# A minibinder on the helical surface of a PerC family regulator

The binder covers a mostly helical surface of its target, a PerC family transcriptional regulator from Enterobacterales. Leucines and an alanine form a nonpolar patch on this surface, bordered by arginines, a glutamate and other polar side chains.

Target sequence: MKKTLELMNKANELESMGLLRRAISVWREIQSISDGDMKSTAIMKQRKLTTLLSSRLKDAERNQYNCRKNINEDRETILQHLKNGKTPREIEMLTWRSTSFIYSCKKKLQES

Starting binder sequence: STPADRIIKNWATMPDDELDALLREIAKQAGSLEGQRQMRRLLNVFAEVDQEAVAQFRAILEEVAAEQ

Backbone model:
């Protein structure tokens, strides 16, 4: 009883923080220790959160093809690293942008 | 299917040890075009759905890079 309530509070807190994968894991633990209505609730919560998270993943992938916002953010991050004296290899490892993209940023910085 | 495909498809239920192994597999391929595509894909997806996953993957990327 008390352990189940504590786990439910933890799962709800994780969900409110946006950590849906961890919330699903806590509901799975509740399912494993529960019977009756609580077990049925835990199964329903897992299904609901799994569907929600899968939908968010699909939406996030769709946004990947519209990556203009990521380009601008990555450019600004790369420019900051260049100003801080980091090498292109260090920047490639930190940003995961191609060497060519990083040198294009460096060229623009030098032209200003 | 690629490691990034398996991670995204099974994200909600993938065991932590399997997730860690697949992320490290991608990190070891960071020198290749395919590895870079998978890394960008995962970081972009994680940034929208799970900030803890972003931090985890970045730490793995740095750790693997230091080993090479």
């Amino acid at each position: 009883m008390k352990k189940t309530l504590e786990l439910m509070n933890k799962a709800n807190e994780l969900e409110s923080m946006g950590l849906l994968r961890r919330a699903i894991s806590v509901w799975r633990e509740i399912q494993s220790i529960s019977d009756g209505d609580m077990k049925s609730t835990a199964i329903m919560k897992q299904r609901k959160l799994t569907t929600l998270l899968s939908s968010r993943l699909k939406d996030a992938e769709r946004n990947q093809y519209n990556c203009r916002k990521n380009i601008n953010e990555d450019r600004e991050t790369i420019l900051q690293h260049l100003k801080n004296g980091k090498t292109p290899r260090e920047i490639e490892m930190l940003t995961w942008r191609s060497t060519s993209f990083i040198y294009s940023c460096k060229k623009k910085l030098q032209e200003s | 299917s690629t490691p990034a495909d398996r991670i995204i498809k099974n994200w909600a239920t993938m065991p932590d040890d399997e997730l860690d192994a697949l992320l490290r597999e991608i990190a070891k391929q960071a020198g290749s075009l395919e590895g870079q595509r998978q890394m960008r894909r995962l970081l972009n997806v994680f940034a929208e759905v799970d900030q803890e996953a972003v931090a985890q993957f970045r730490a793995i990327l740095e750790e693997v890079a230091a080993e090479q």

The binder has 68 residues in four helices. Its first helix and the following loop meet the target's R21, T50, L53, L57 and E61, and its second helix also reaches R21. The third lies along target R56, L57, A60 and E61, while the fourth touches target R22. Both also reach the area around target W96.

All structures and outcomes here come from calculations on the interface, and none has been measured in the laboratory. Each trial mutates the best design so far and is compared with it.

## Around the nonpolar patch and its arginines

Trial 1 makes D50I, and predicted affinity is much lower. The binder's D50 sits in a loop and only grazes the target's L19 and R21, too little contact to explain the loss. The variant cannot be placed reliably on the target. An aspartate may support the loop's shape, or suit the nearby positive charge better than isoleucine does.

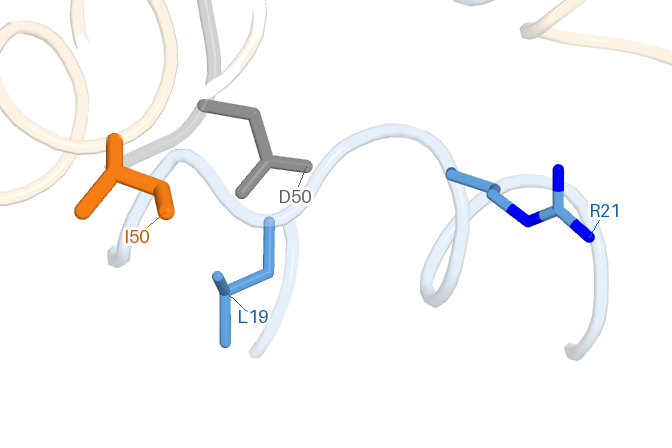
D50I beside target L19 and R21, with the old side chain in gray, the new one in orange and target residues in blue. Throughout, dashed lines are the polar contacts of just the one model drawn; some don't hold up in repeat predictions, and the text doesn't count them.

Trial 2, W11D+V45I+E48W, is strongly disfavored by the calculation. Binder W11, in helix 1, rests against target R21, L53 and L57 and makes a backbone hydrogen bond to R21. In helix 3, V45 touches target A60 and E61, while E48 touches A60 and pairs with target K69. The variant has no dependable bound model. Putting a charge against the leucines is a plausible cause, but the mutations are not separated.

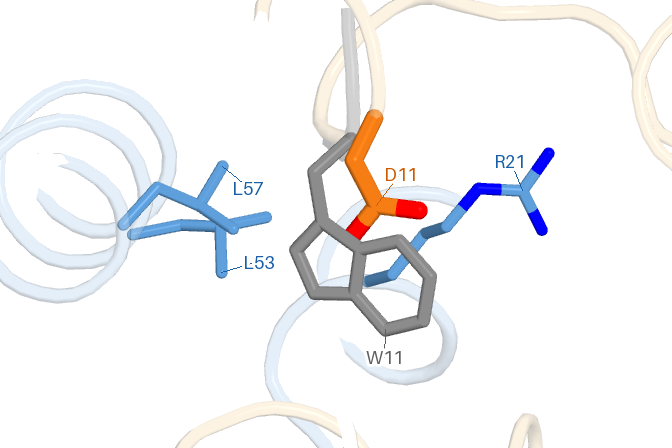
W11D with the target's R21, L53 and L57.

With D16G in trial 3, predicted affinity is lower. The binder's D16, in helix 2, forms a salt bridge with target R21, whereas glycine hardly reaches that residue. Losing the charge pair probably accounts for the drop, although glycine may also loosen the helix.

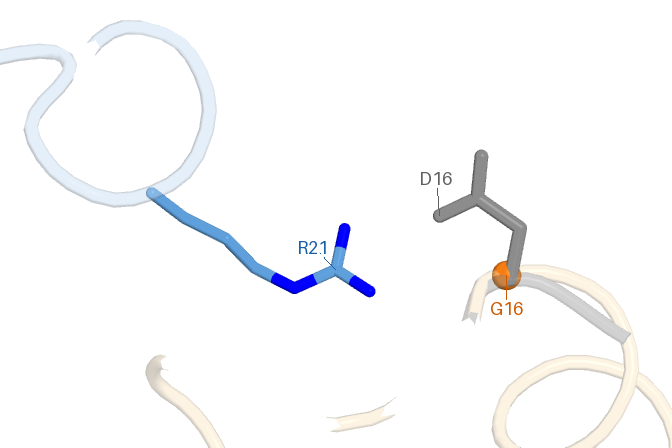
D16G near target R21, with the old binder laid onto the new pose.

## Along the third and fourth helices

Trial 4 introduces A65E and leaves predicted affinity about the same. Binder A65, in helix 4, lies against target M93. The glutamate finds no lasting partner, while binder R41 gains a backbone hydrogen bond to target Q64. Either the M93 contact matters little or the changes offset each other. The mutation is not kept.

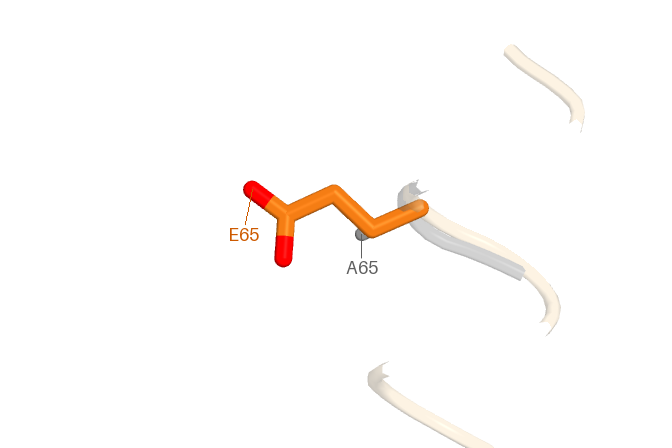
A65E, with the old binder laid onto the new pose and no target residue near enough to draw.

In trial 5, N44M is neither favored nor disfavored. The asparagine in helix 3 just brushes target Q64, and the longer methionine settles against it. Added contact with a polar side chain may bury too little nonpolar surface to matter, and the binder keeps N44.

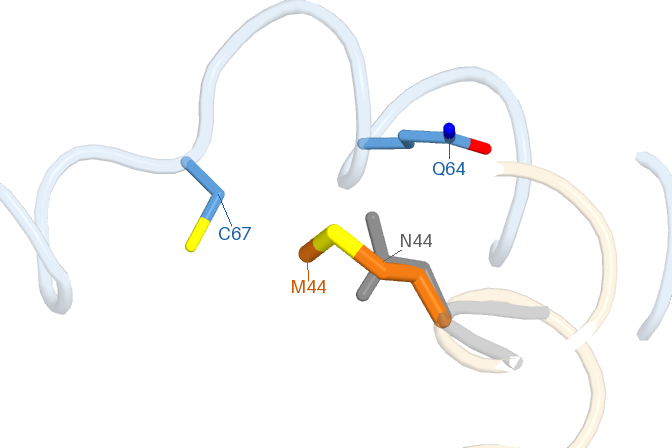
N44M with target Q64 and C67, the old binder overlaid on the new pose.

Trial 6 combines I8Y+R40Q+V49D, and predicted affinity falls sharply. Beforehand, binder I8 leans on target E61, R40 skims target W96, and V49 fits against target R56 and L57. The new contacts cannot be modelled with confidence. Burying an aspartate in the valine's place could be costly, but the bulkier tyrosine or the lost arginine may also contribute.

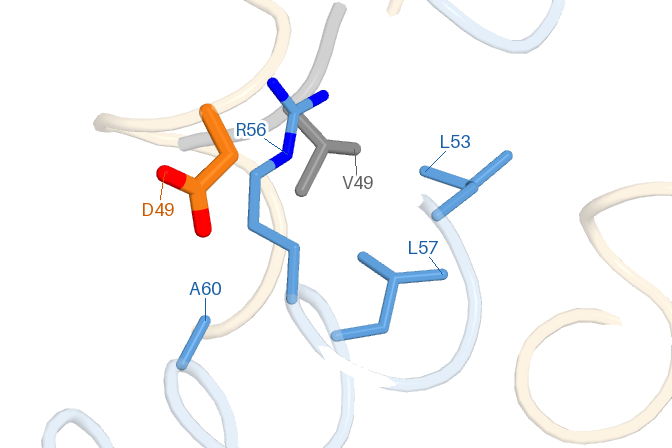
V49D among the target's L53, R56, L57 and A60.

## Where the second helix meets target R21

The calculation strongly disfavors L19Q in trial 7. The binder's L19, in helix 2, has only a glancing contact with target R21, and the variant's placement is uncertain. Direct contacts do not explain the result. The leucine may help hold the binder's own helices together, a job for which polar glutamine is less suited.

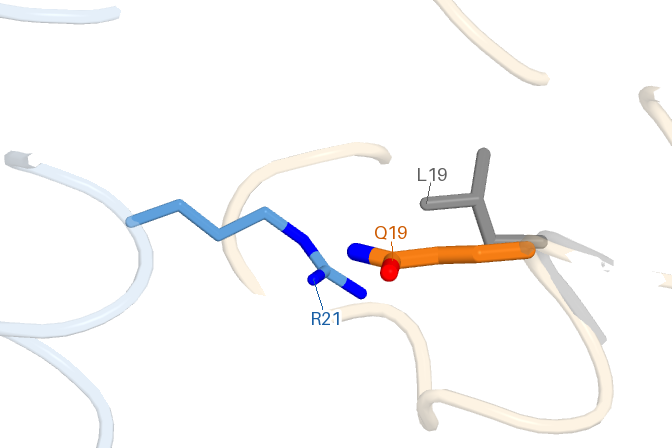
Binder mutation L19Q near target R21, with the variant laid onto the earlier design's pose.

Trial 8 makes D16P, which lowers predicted affinity. Proline cannot reproduce the aspartate's salt bridge to target R21, and no reliable bound arrangement emerges. Flexible glycine and rigid proline both fall short here, which points to the missing carboxylate as their shared problem.

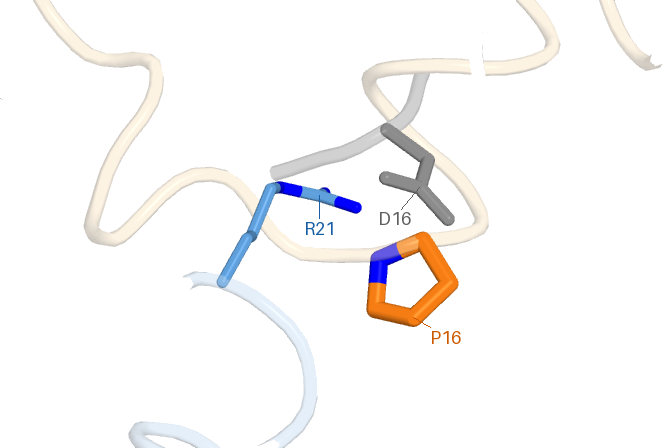
D16P beside target R21.

For D16W, in trial 9, predicted affinity is far lower. An aromatic ring can stack against arginine, but there is no trustworthy model of tryptophan doing so with target R21. The salt bridge is given up, and the large ring may be hard to accommodate as well.

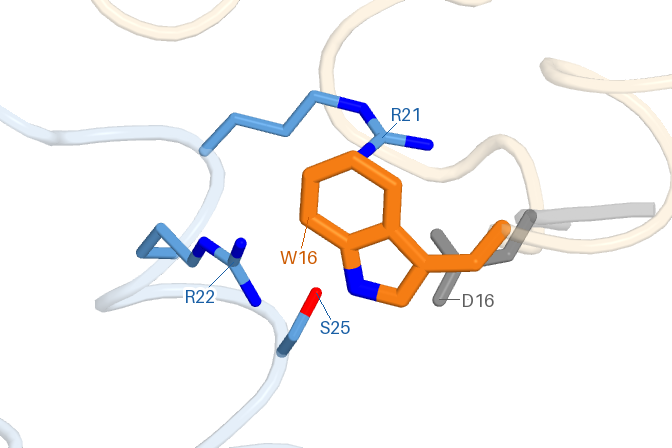
D16W with the target's R21, R22 and S25.

Trial 10, D16M, is also heavily disfavored. Methionine is flexible but offers target R21 no opposite charge, and the variant's position is unresolved. Across these four replacements, losing the charge appears harmful, and adding a large nonpolar side chain more so. The starting sequence remains the best design so far.

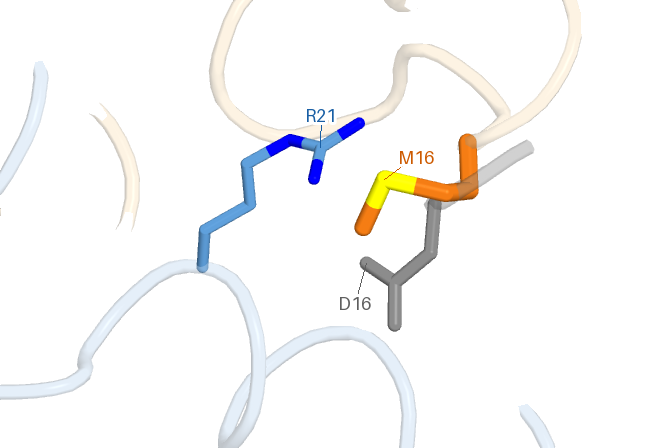
D16M next to target R21.

## The rim near the start of the third helix

Trial 11 makes Q36R, and predicted affinity is higher. Binder Q36 lightly touches target E92 and S98, yet the arginine holds no steady contact. Elsewhere, binder F46 and E52 gain packing against target L57 and L19 respectively, while binder E48 leaves target A60. The benefit may come from this small rearrangement or from longer-range electrostatics, since the arginine's own contacts do not explain it. Q36R is carried forward.

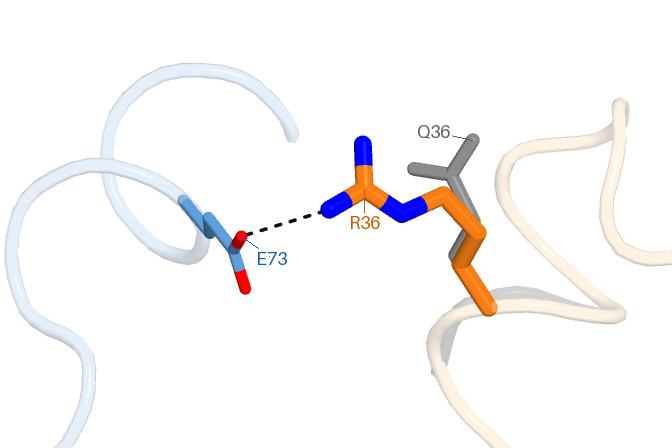
Q36R with target E73, the old binder laid onto the new pose.

## The first helix, its loop and their neighbors

With A12P in trial 12, predicted affinity is essentially unchanged. The alanine, in the loop after helix 1, touches target T50, and the proline ring extends that contact to target L53. The loop seems to accept proline's restricted backbone, but the added packing brings no clear advantage, so the best design so far retains alanine.

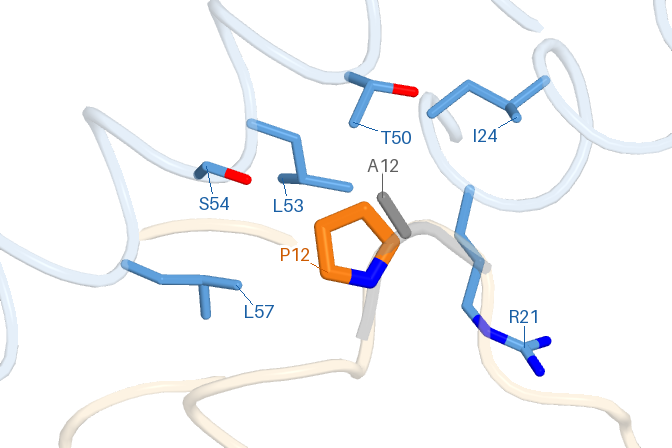
A12P with target residues including T50, L53 and L57, the old binder overlaid on the new pose.

In trial 13, M14R gives a much lower predicted affinity. This loop position makes a backbone hydrogen bond to target R21 with either side chain, so the contacts leave the loss unexplained. Arginine may bring unwelcome positive charge near R21, or remove internal packing that methionine provides.

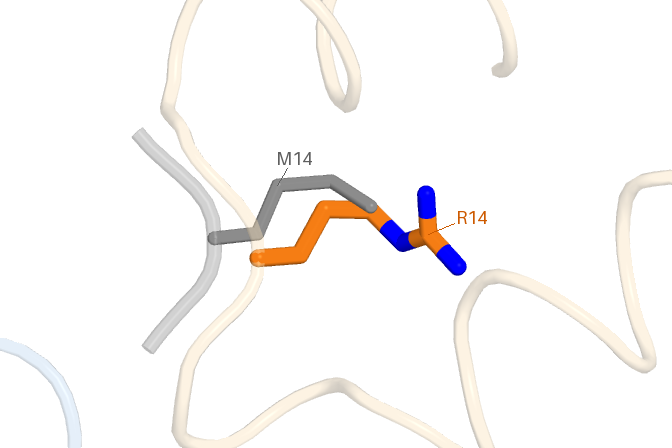
M14R, with no target residue close enough to be drawn.

Trial 14, W11F+A12P+L33E, is favored by the calculation. Phenylalanine preserves tryptophan's packing against target R21, L53 and L57, along with the backbone hydrogen bond. Proline reaches target L53 and L57 as well as T50, while position 33, in helix 3, has no stable target contact before or after. Binder R41 gains a backbone hydrogen bond to target Q64, and binder V45 and E48 gain packing on target A60. The binder's F46 and E52 lose their contacts with target L57 and L19.

A smaller ring may let proline sit more fully on the leucines. A12P alone made no difference, however, and neither other mutation is isolated, so the credit belongs to the set. All three join Q36R in the best design so far.

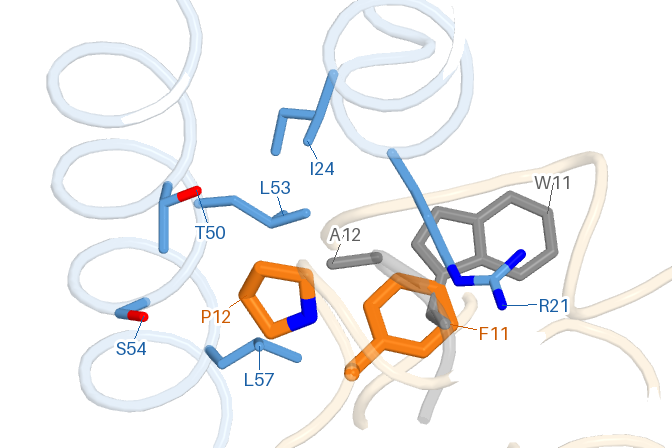
W11F and A12P with target R21, I24, T50, L53, S54 and L57.

Trial 15 applies I8K+F11Q+N44L, and predicted affinity drops steeply. In the best design so far, binder I8 lies against target E61, F11 covers target R21, L53 and L57, and N44 touches target Q64. No convincing complex is found for the variant. As in trial 2, a polar residue replaces the ring at position 11 and probably suits the leucines poorly, though both trials include other changes.

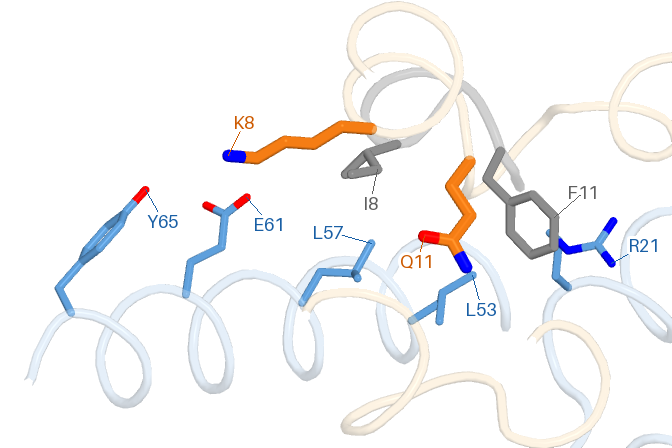
F11Q and I8K with target R21, L53, L57, E61 and Y65.

The combination F11L+R41M+N44Y in trial 16 is disfavored. Leucine keeps the contacts with target R21 and L57 but misses L53. In helix 3, methionine rests on target Q64, giving up R41's salt bridge to target E61 and its backbone hydrogen bond to Q64. Tyrosine extends from target Q64 to N63 and N70. Binder D5 also ends up near the like-charged E61. The tyrosine's wider reach apparently cannot make up for thinner nonpolar packing and poorer charge pairing.

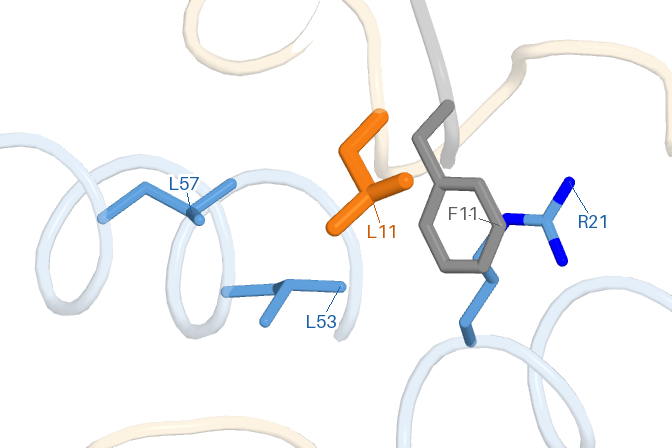
F11L against target R21, L53 and L57.

## Across the patch and its edges

Trial 17 makes R40H+E48M+E52W, with little change in predicted affinity. Binder R40 has no steady partner, whereas histidine hydrogen-bonds to target E92 and lies against E92 and W96. Methionine touches target A60 and N63 but lacks E48's hydrogen bond to N63. Tryptophan exchanges E52's packing and salt bridge with target R22 for packing on target L19. The binder shifts, and its R36 pairs with target E92. Gains and losses may cancel, and the set is not kept.

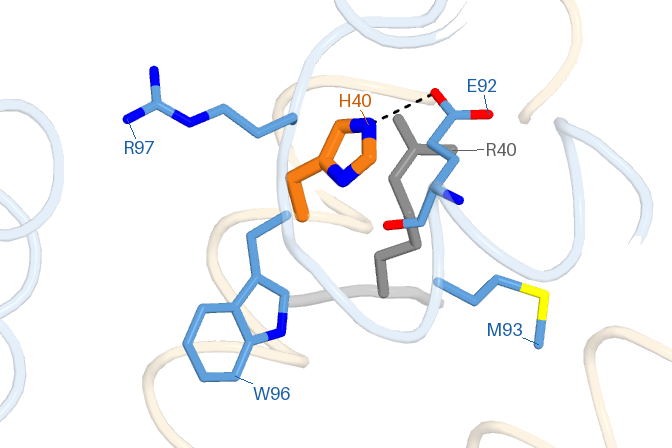
R40H with the target's E92, M93, W96 and R97.

In trial 18, F11Y+K28E+M39T leaves predicted affinity roughly level. Tyrosine makes the same contacts as phenylalanine, consistent with a site that accepts several aromatic rings. Position 28, in helix 2, has no lasting target contact either way. As the binder shifts, its A30, R36 and new T39 meet target W96, where M39 had no steady contact, and its D5 approaches target E61. That repulsion may offset the added packing. These mutations are also left behind.

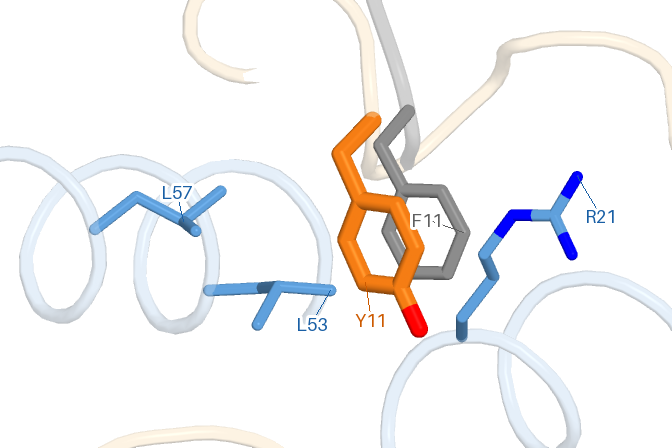
F11Y beside target R21, L53 and L57.

Trial 19 combines F11Y+D16S+E52D, and predicted affinity is lower. Tyrosine again preserves the ring's contacts. The shorter aspartate at 52 keeps the salt bridge to target R22, with its packing moving from R22 to target L19. Binder D16, which in this background pairs with both target R21 and R22, becomes a serine that only hydrogen-bonds to R21. The earlier single mutations at 16 make the lost charge the likeliest cause, although this trial does not isolate it.

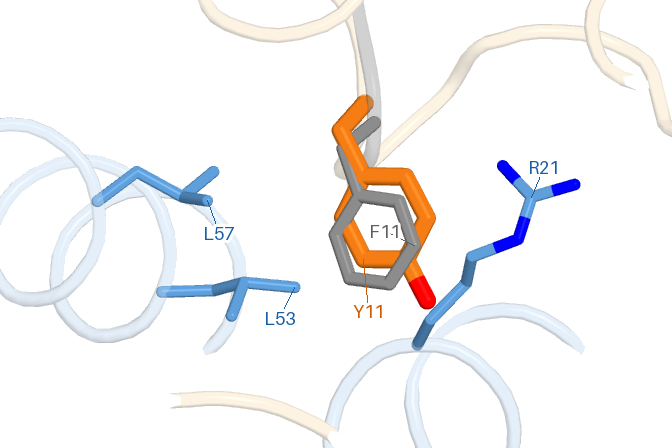
F11Y with the target's R21, L53 and L57.

## The interface as a whole

The best design overall is that of trial 14, which carries W11F+A12P+L33E+Q36R. Its predicted affinity is much higher than that of the starting design, and its interface is modelled with confidence.

Final binder sequence: STPADRIIKNFPTMPDDELDALLREIAKQAGSEEGRRQMRRLLNVFAEVDQEAVAQFRAILEEVAAEQ

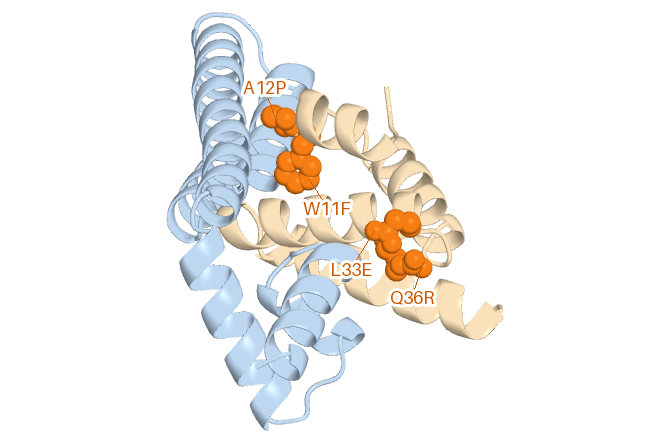
The whole final complex, with the target in pale blue, the binder in pale orange and side chains that differ from the start as orange spheres.

The predictions favor a binder that covers the target's nonpolar patch and matches the charges around it. Binder position 11 suits an aromatic ring over target R21, L53 and L57, and the best design pairs phenylalanine there with proline at 12. Compact nonpolar side chains at 45 and 49 continue the cover over target A60, R56 and L57. Much of the evidence for these positions comes from combined mutations.

The clearest single preference is for aspartate at binder position 16, facing target R21 and R22. The best design also pairs its R41 with target E61 and its E52 with target R22, though the latter pair can be traded for other contacts at little predicted cost. Arginine is favored over glutamine at 36 despite having no fixed partner.

The calculations argue against uncharged replacements at 16 and, less directly, against aspartate or glutamine at 11 and aspartate at 49. They also favor keeping the binder's M14, L19 and D50, where the replacements tried are very costly even though these side chains make little contact with the target. Extra packing at the edges, around target Q64 or W96, is not enough to raise predicted affinity in these variants.